The target is a predicted acetyltransferase from Actinomycetes: MIALVLPAHDRRDSWLESVREFAGATLHGYATFGFEADALADSATFDRWLAREVAQRTEGQDGFVPATVFWIVDDAAPERVLGSIHLRHELNDWLLADGGHVGYGIRPSARGRGVATAALALVIDEARVMGIDRLLLICDADNPASRATIVAAGGELEDVRGAYERYWIRLT

The starting binder is a 113-residue nanobody: EVQLVESGGGVVQPGGSLRLSCVASRIDLSSSIMAWYRQTPGNQRDWLATIFKDGSAMYADSVKGRFTVSRDNAKNTVYLQMNSLRPEDTALYYCRDVINLYWGQGTLVTVSS

Here is the predicted structure of the unmutated complex.
């Protein structure tokens, strides 16, 4: 069964392996903005990232909104990080236009197993308890897997802006 | 280590009232969103109420009008006032830090005639 956990040292090595599997591709949902992926293997750098993400859950930092990064695991092998899903608790103007509430990425070796769909359903449950009325999700127009995940979760297309499609999921 | 400790559970007759407390240690509740859940045997935990940083609250339909959640940040405590209790309210009651995903150990409420 897919579960969400908060970042911590006990899964750090597996999470770093997941980062390396992306091989320089964009780490959607990993919340690593401001950190180079290669540098996160350094223990002091990881500690700074973790401290930032802990603080970010309760208050926005440096112009960013409050947000939670989750690591995605399977209860059958809970030590292995399958990917990451990032929930912003609110939107600013940038997120309303471009970022949305939710970003996620599944390590290549775990794709095609319904992991993203299950993780999004769990994040929807968390968002509902936080009193969020609807979630904005944005996918590339040429990303049918992401579109299928969003639509399966009840996403309704609002508009298309350039290469991006913007969907709302109603939680109430 | 962070701990959430619920108390105030017990046995009460239908129509009665109980007030549950959730005291946090090593985490400041004033910066968090807190919630109450309950669990009956063989079932998943059900969300009951959320209390926001500003003291406003949100309730599940099943308890709206009967339960009131409140917070006392000076005491690092969240409360659940439960009125007009029914036998179906019998459950293990949990508080939760929704932001940091901490759970308490639960306090048992039994509503029985």
């Amino acid at each position: 069964m897919i579960a969400l956990v908060l970042p911590a040292h006990d899964r750090r090595d597996s999470w770093l392996e997941s980062v390396r599997e992306f091989a320089g591709a964009t780490l959607h949902g990993y919340a690593t903005f401001g950190f180079e992926a290669d540098a996160l293997a350094d223990s002091a750098t990881f500690d700074r990232w973790l401290a930032r993400e802990v603080a970010q859950r309760t208050e926005g930092q440096d112009g960013f909104v409050p947000a939670t990064v989750f690591w995605i695991v399977d209860d059958a092998a809970p030590e292995r990080v399958l990917g990451s899903i990032h929930l912003r608790h609110e939107l600013n103007d940038w997120l309303l236009a471009d970022g949305g509430h939710v970003g996620y990425g599944i390590r290549p070796s775990a794709r095609g197993r319904g992991v993203a769909t299950a993780a999004l359903a769990l994040v929807i449950d968390e968002a509902r308890v936080m009193g969020i009325d609807r979630l904005l999700l944005i996918c590339d127009a040429d990303n049918p897997a992401s579109r299928a995940t969003i639509v399966a979760a009840g996403g309704e297309l609002e508009d298309v802006r350039g290469a991006y499609e913007r969907y709302w999921i109603r939680l109430t | 280590e962070v701990q959430l400790v619920e108390s105030g559970g017990g046995v009460v007759q239908p129509g009665g009232s109980l007030r549950l407390s959730c005291v946090a240690s090593r985490i400041d509740l004033s910066s968090s969103i807190m919630a109450w859940y309950r669990q009956t045997p063989g079932n998943q935990r059900d969300w009951l109420a959320t209390i926001f940083k500003d003291g406003s609250a949100m309730y599940a339909d099943s308890v709206k009008g009967r339960f009131t959640v409140s917070r006392d940040n000076a005491k690092n405590t969240v409360y659940l006032q439960m009125n007009s209790l029914r036998p179906e309210d019998t459950a293990l009651y949990y508080c939760r830090d929704v932001i940091n995903l901490y759970w308490g150990q639960g306090t048992l409420v039994t509503v029985s005639s």

The site includes the target's helical residues Arg57, Thr58, Glu126, Val129 and Met130, loop residues Leu6 and Gly131, and strand residue Phe70. Numbering runs sequentially along each chain and follows no antibody scheme. Nothing here is measured: both structures and outcomes are computed predictions.

At the start, the binder's Trp47, Thr50, Phe52, Met58 and Val98 gather around the target stretch from Val129 to Gly131. Binder Lys53, Ile99 and Asn100 meet the Arg57 and Thr58 patch, Arg96 pairs with target Glu126, and Leu101 rests against target Leu6 and Phe70. Each variant is built from, and compared with, the best design so far, called the template.

## Variant 1: M58I

What happens when M58I puts a branched side chain in CDR2?

Result: The edit is predicted to be helpful and enters the template. Met58 lies against target Val129 and Gly131, whereas Ile58 only grazes these and Arg128. The lighter contact does not explain the gain.

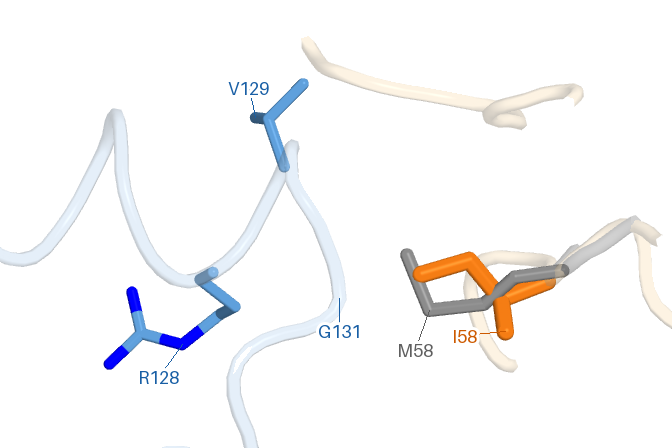
M58I, with the old side chain in gray, the new one in orange, and target Arg128, Val129 and Gly131 in blue. In every panel, a dashed line is a polar contact in that particular model; the text goes by what most predictions agree on, which may be fewer bonds.

## Variant 2: K53I

How does K53I, which trades a CDR2 charge for a hydrocarbon, fare?

Result: It is predicted to be very harmful, so Lys53 stays. The lysine donates a hydrogen bond to the backbone of target Thr58, which an isoleucine side chain cannot do. The variant has no reliable placement on the target, so the cause remains uncertain.

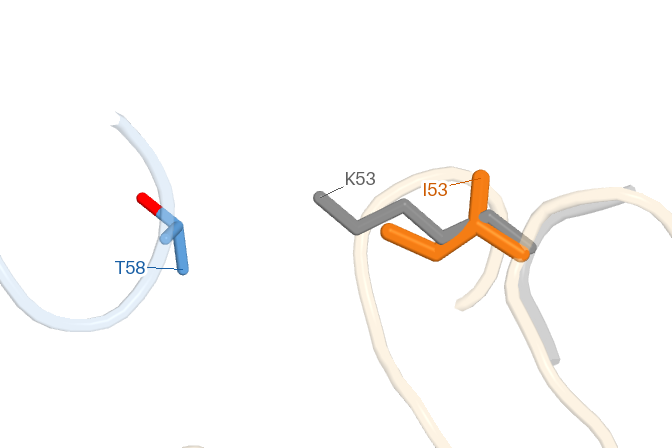
K53I near target Thr58, with the variant laid onto the template's pose.

## Variant 3: F52R

What follows when F52R replaces an aromatic ring in CDR2 with arginine?

Result: The prediction is that it helps, and Arg52 is carried forward. Phe52 sits against target Met130, while Arg52 only brushes Met130 and Gly131. Binder Ile33 now contacts Met130, so removing the ring may let this neighbor settle against the target.

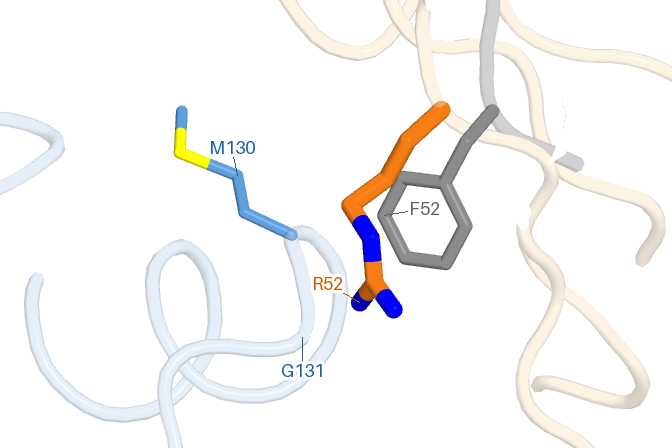
F52R beside target Met130 and Gly131.

## Variant 4: T50F and V98Y

What do two new rings, T50F in CDR2 and V98Y in CDR3, do?

Result: Together they are predicted to be very harmful, and neither is kept. In the template, Thr50 touches target Val129 and hydrogen-bonds to its backbone, while Val98 lies against Val129 and Met130. The variant cannot be placed with confidence. Crowding is a plausible cause, though the blame cannot be divided here.

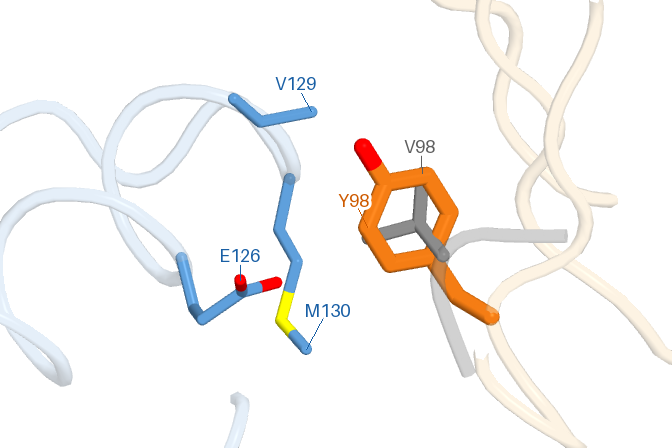
V98Y near target Glu126, Val129 and Met130, overlaid on the template's pose.

## Variant 5: L101V

Does shortening a CDR3 side chain with L101V matter?

Result: This edit is predicted to be harmful and is dropped. Leu101 reaches both Leu6 and Phe70 of the target, but valine reaches only Leu6. A new hydrogen bond from binder Arg52 to the target's Gly131 backbone apparently fails to compensate, and binder Ser31 also loses contact with target Thr58.

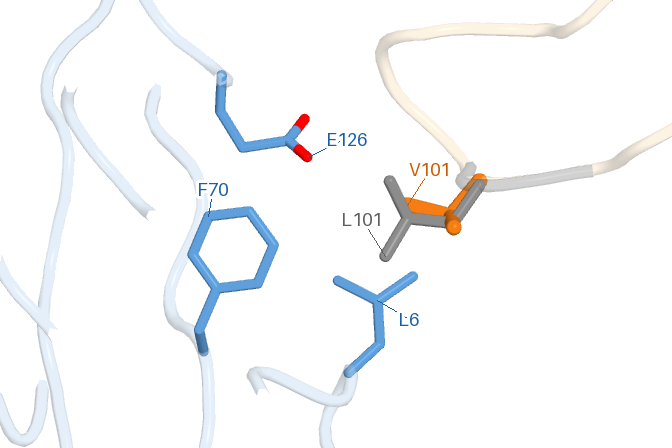
L101V with target Leu6, Phe70 and Glu126.

## Variant 6: R96Q and L101M

How does CDR3 respond to R96Q combined with L101M?

Result: The pair is predicted to be harmful, leaving the template unchanged. Met101 keeps leucine's contacts with target Leu6 and Phe70. Gln96 loses the salt bridge to target Glu126 and merely skims Val129, making it the likelier culprit, although it is not tested alone.

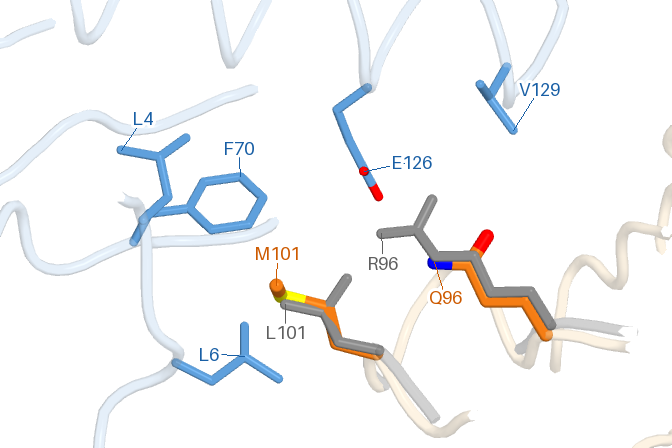
L101M and R96Q with target Leu4, Leu6, Phe70, Glu126 and Val129.

## Variant 7: T50L

What is the effect of T50L by itself?

Result: A very harmful effect is predicted, and Thr50 remains. No dependable pose emerges. Leucine is larger than threonine and has no hydroxyl to offer the backbone of target Val129, so bulk, the missing hydrogen bond or both may be responsible.

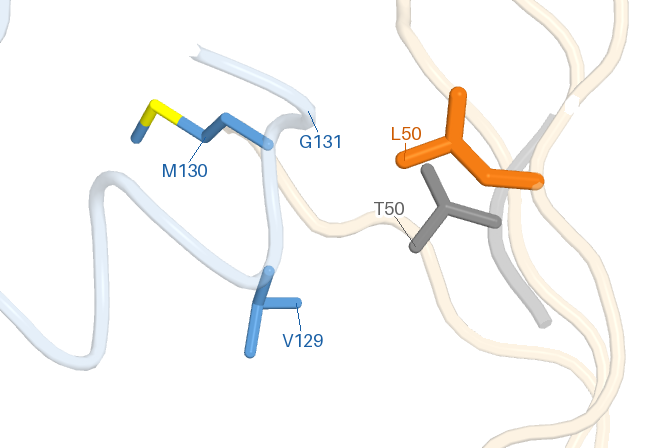
T50L near target Val129, Met130 and Gly131, overlaid on the template's pose.

## Variant 8: R96V

What if R96V places a small nonpolar residue in CDR3?

Result: It is predicted to be very harmful and is discarded. Valine cannot reproduce arginine's salt bridge to target Glu126, and the binder's position becomes uncertain. This suggests that the charge pair anchors the interface.

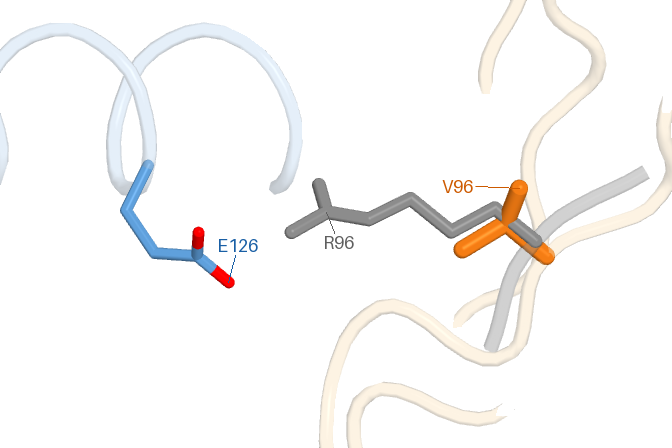
R96V near target Glu126, overlaid on the template's pose.

## Variant 9: L29K and S32P

How do the CDR1 edits L29K and S32P affect the design?

Result: They are predicted to be helpful, and both join the template. Neither original residue has a steady target contact. Now Lys29 forms a salt bridge with the target's loop residue Glu59, and Pro32 rests against Thr58, perhaps also stiffening CDR1. Either edit could supply the gain, which comes even though target Thr58 loses its contact with binder Ser31 and its hydrogen bond from Lys53.

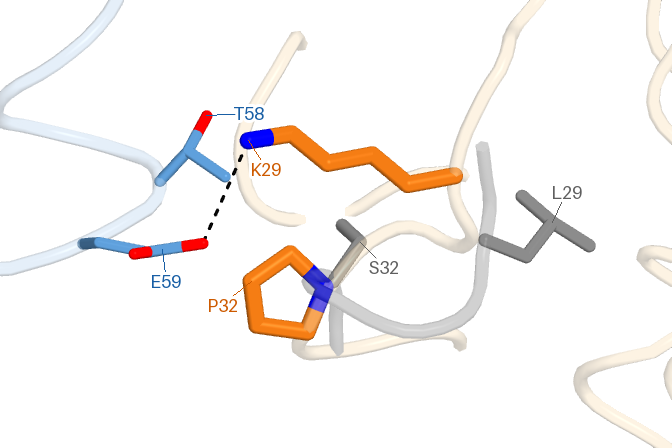
L29K and S32P with target Thr58 and Glu59, the earlier binder laid onto the new pose.

## Variant 10: K29R and T50K

What comes of pairing K29R with T50K?

Result: The combination is predicted to be very harmful and is set aside. The template's Lys29 bridges to target Glu59 and its Thr50 bonds to the Val129 backbone, but the variant gives no trustworthy pose to compare. T50K is the stronger suspect, since K29R preserves charge and the other large residues at position 50 accompany the same outcome.

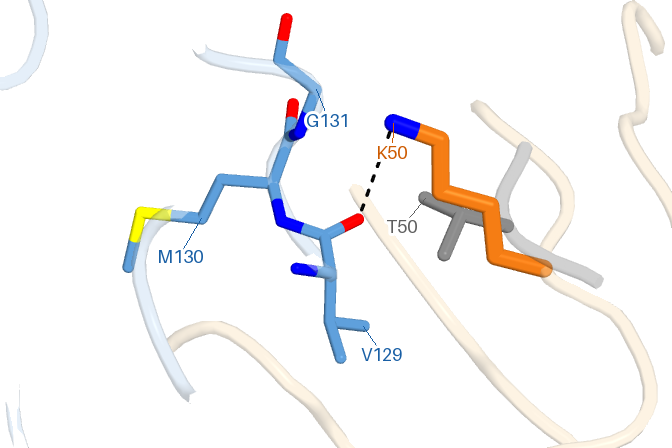
T50K near target Val129, Met130 and Gly131, overlaid on the template's pose.

## Variant 11: R96K

How does R96K, one positive residue for another, turn out?

Result: The swap is predicted to be harmful, so Arg96 stays. Lysine retains the salt bridge with target Glu126, but binder Val98 loses contact with target Met130. Arginine's reach and shape seem to matter along with its charge.

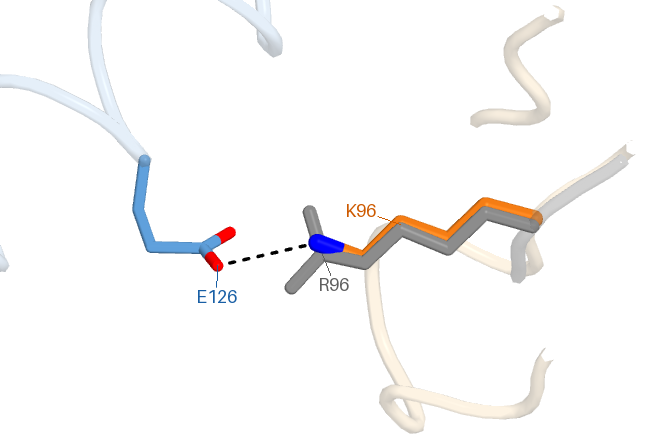
R96K beside target Glu126.

## Variant 12: D28P and S56K

What do D28P in CDR1 and S56K in CDR2 change?

Result: They are predicted to be harmless but bring no clear gain, and the template stands. Neither position holds a steady target contact before or after. The template's hydrogen bond from Arg52 to the target's Met130 backbone disappears at little apparent cost.

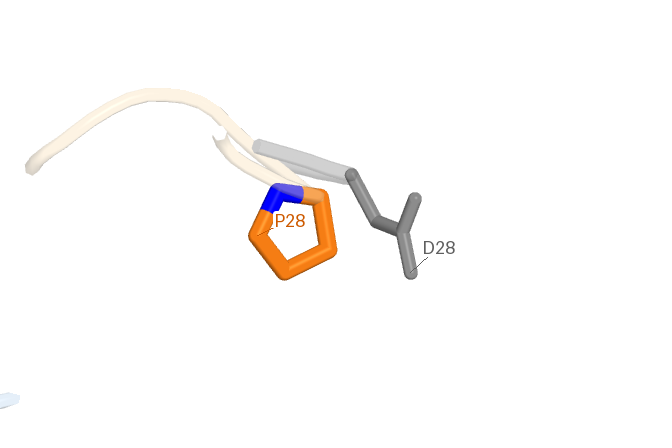
D28P, with no target residue near enough to draw.

## Variant 13: I33Q and L101H

What happens when I33Q and L101H make CDR1 and CDR3 more polar?

Result: This variant is predicted to be very harmful and is not adopted. Gln33 still meets target Met130, and His101 still meets Leu6 and Phe70, but polar groups probably suit these greasy partners poorly. Binder Lys29 also loses its bridge to target Glu59. Each edit's share is unknown.

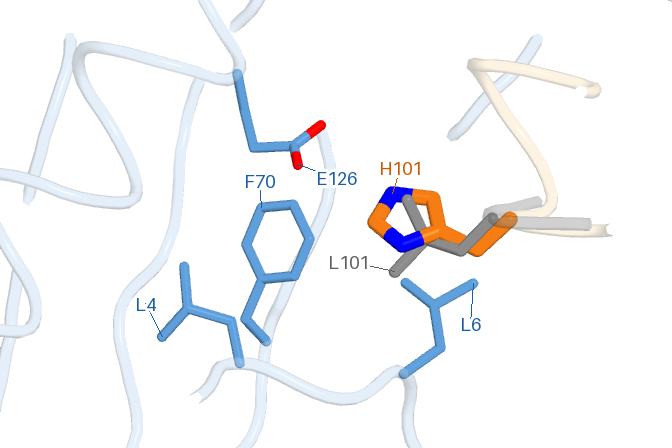
L101H with target Leu4, Leu6, Phe70 and Glu126.

## Variant 14: P32D and N100D

How do two aspartates, from P32D and N100D, perform?

Result: The predicted effect is harmful, and neither is retained. In CDR3, Asp100 turns asparagine's hydrogen bond with target Arg57 into a salt bridge. Asp32 still touches target Thr58, but binder Lys29 parts from Glu59. A less favorable CDR1 shape without proline may outweigh the new charge pair.

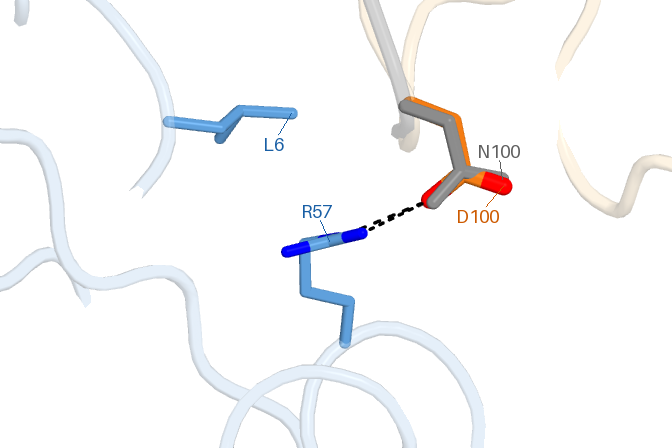
N100D with target Leu6 and Arg57.

## Variant 15: P32S and R52F

What if P32S and R52F restore two starting residues?

Result: The reversal is predicted to be very harmful, so the template holds. Ser32 makes only slight contact with target Thr58, and binder Lys29 loses its salt bridge. Phe52 leans on target Met130 in place of arginine's hydrogen bond to that backbone. This agrees with the earlier gains without separating the two edits.

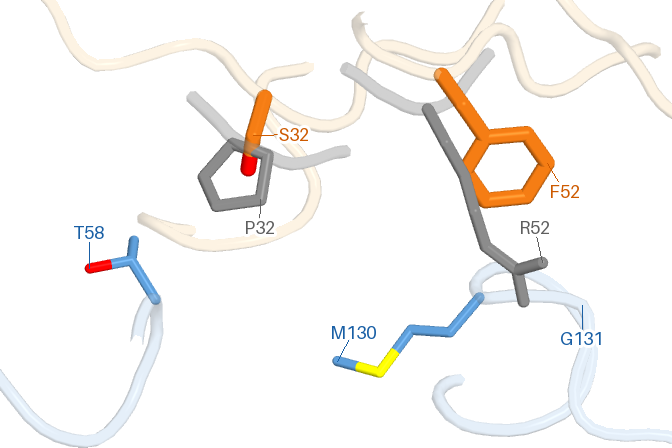
R52F and P32S with target Thr58, Met130 and Gly131.

## Variant 16: K29H

What does K29H do on its own in CDR1?

Result: It is predicted to be harmless, with no clear benefit, and Lys29 is kept. His29 gives up the salt bridge to target Glu59 and finds no steady replacement. That bridge therefore seems dispensable, pointing to Pro32 as the likelier source of the gain in variant 9.

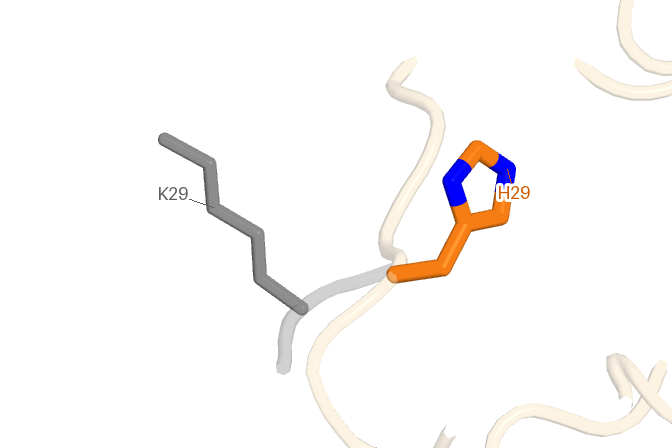
K29H, with the earlier binder laid onto the new pose and no target residue near enough to draw.

## The best design

The best design is variant 9, carrying L29K, S32P, F52R and M58I: EVQLVESGGGVVQPGGSLRLSCVASRIDKSSPIMAWYRQTPGNQRDWLATIRKDGSAIYADSVKGRFTVSRDNAKNTVYLQMNSLRPEDTALYYCRDVINLYWGQGTLVTVSS

It is predicted to be far better than the start, and its interface is modelled with confidence.

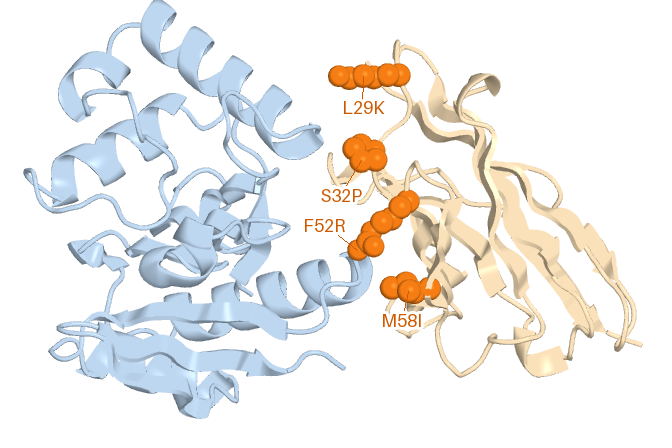
The whole complex, with the target pale blue, the binder pale orange, and the side chains from L29K, S32P, F52R and M58I as orange spheres.

## What this target wants

The predictions favor a small hydrogen-bonding threonine at binder position 50 against the target's Val129 backbone, arginine at 96 opposite Glu126, and a nonpolar side chain at 101 long enough to reach both Leu6 and Phe70. Binder Ile33, Trp47 and Val98 cover target Val129 and Met130, while Ile99 and Asn100 meet target Arg57.

Around this core, the predictions prefer the binder's Arg52, Ile58 and probably Pro32, and favor lysine over isoleucine at 53. Positions 28, 29 and 56 appear more tolerant. They argue against larger residues at 50, replacing Arg96 even with lysine, shortening Leu101, and making 33 and 101 polar together.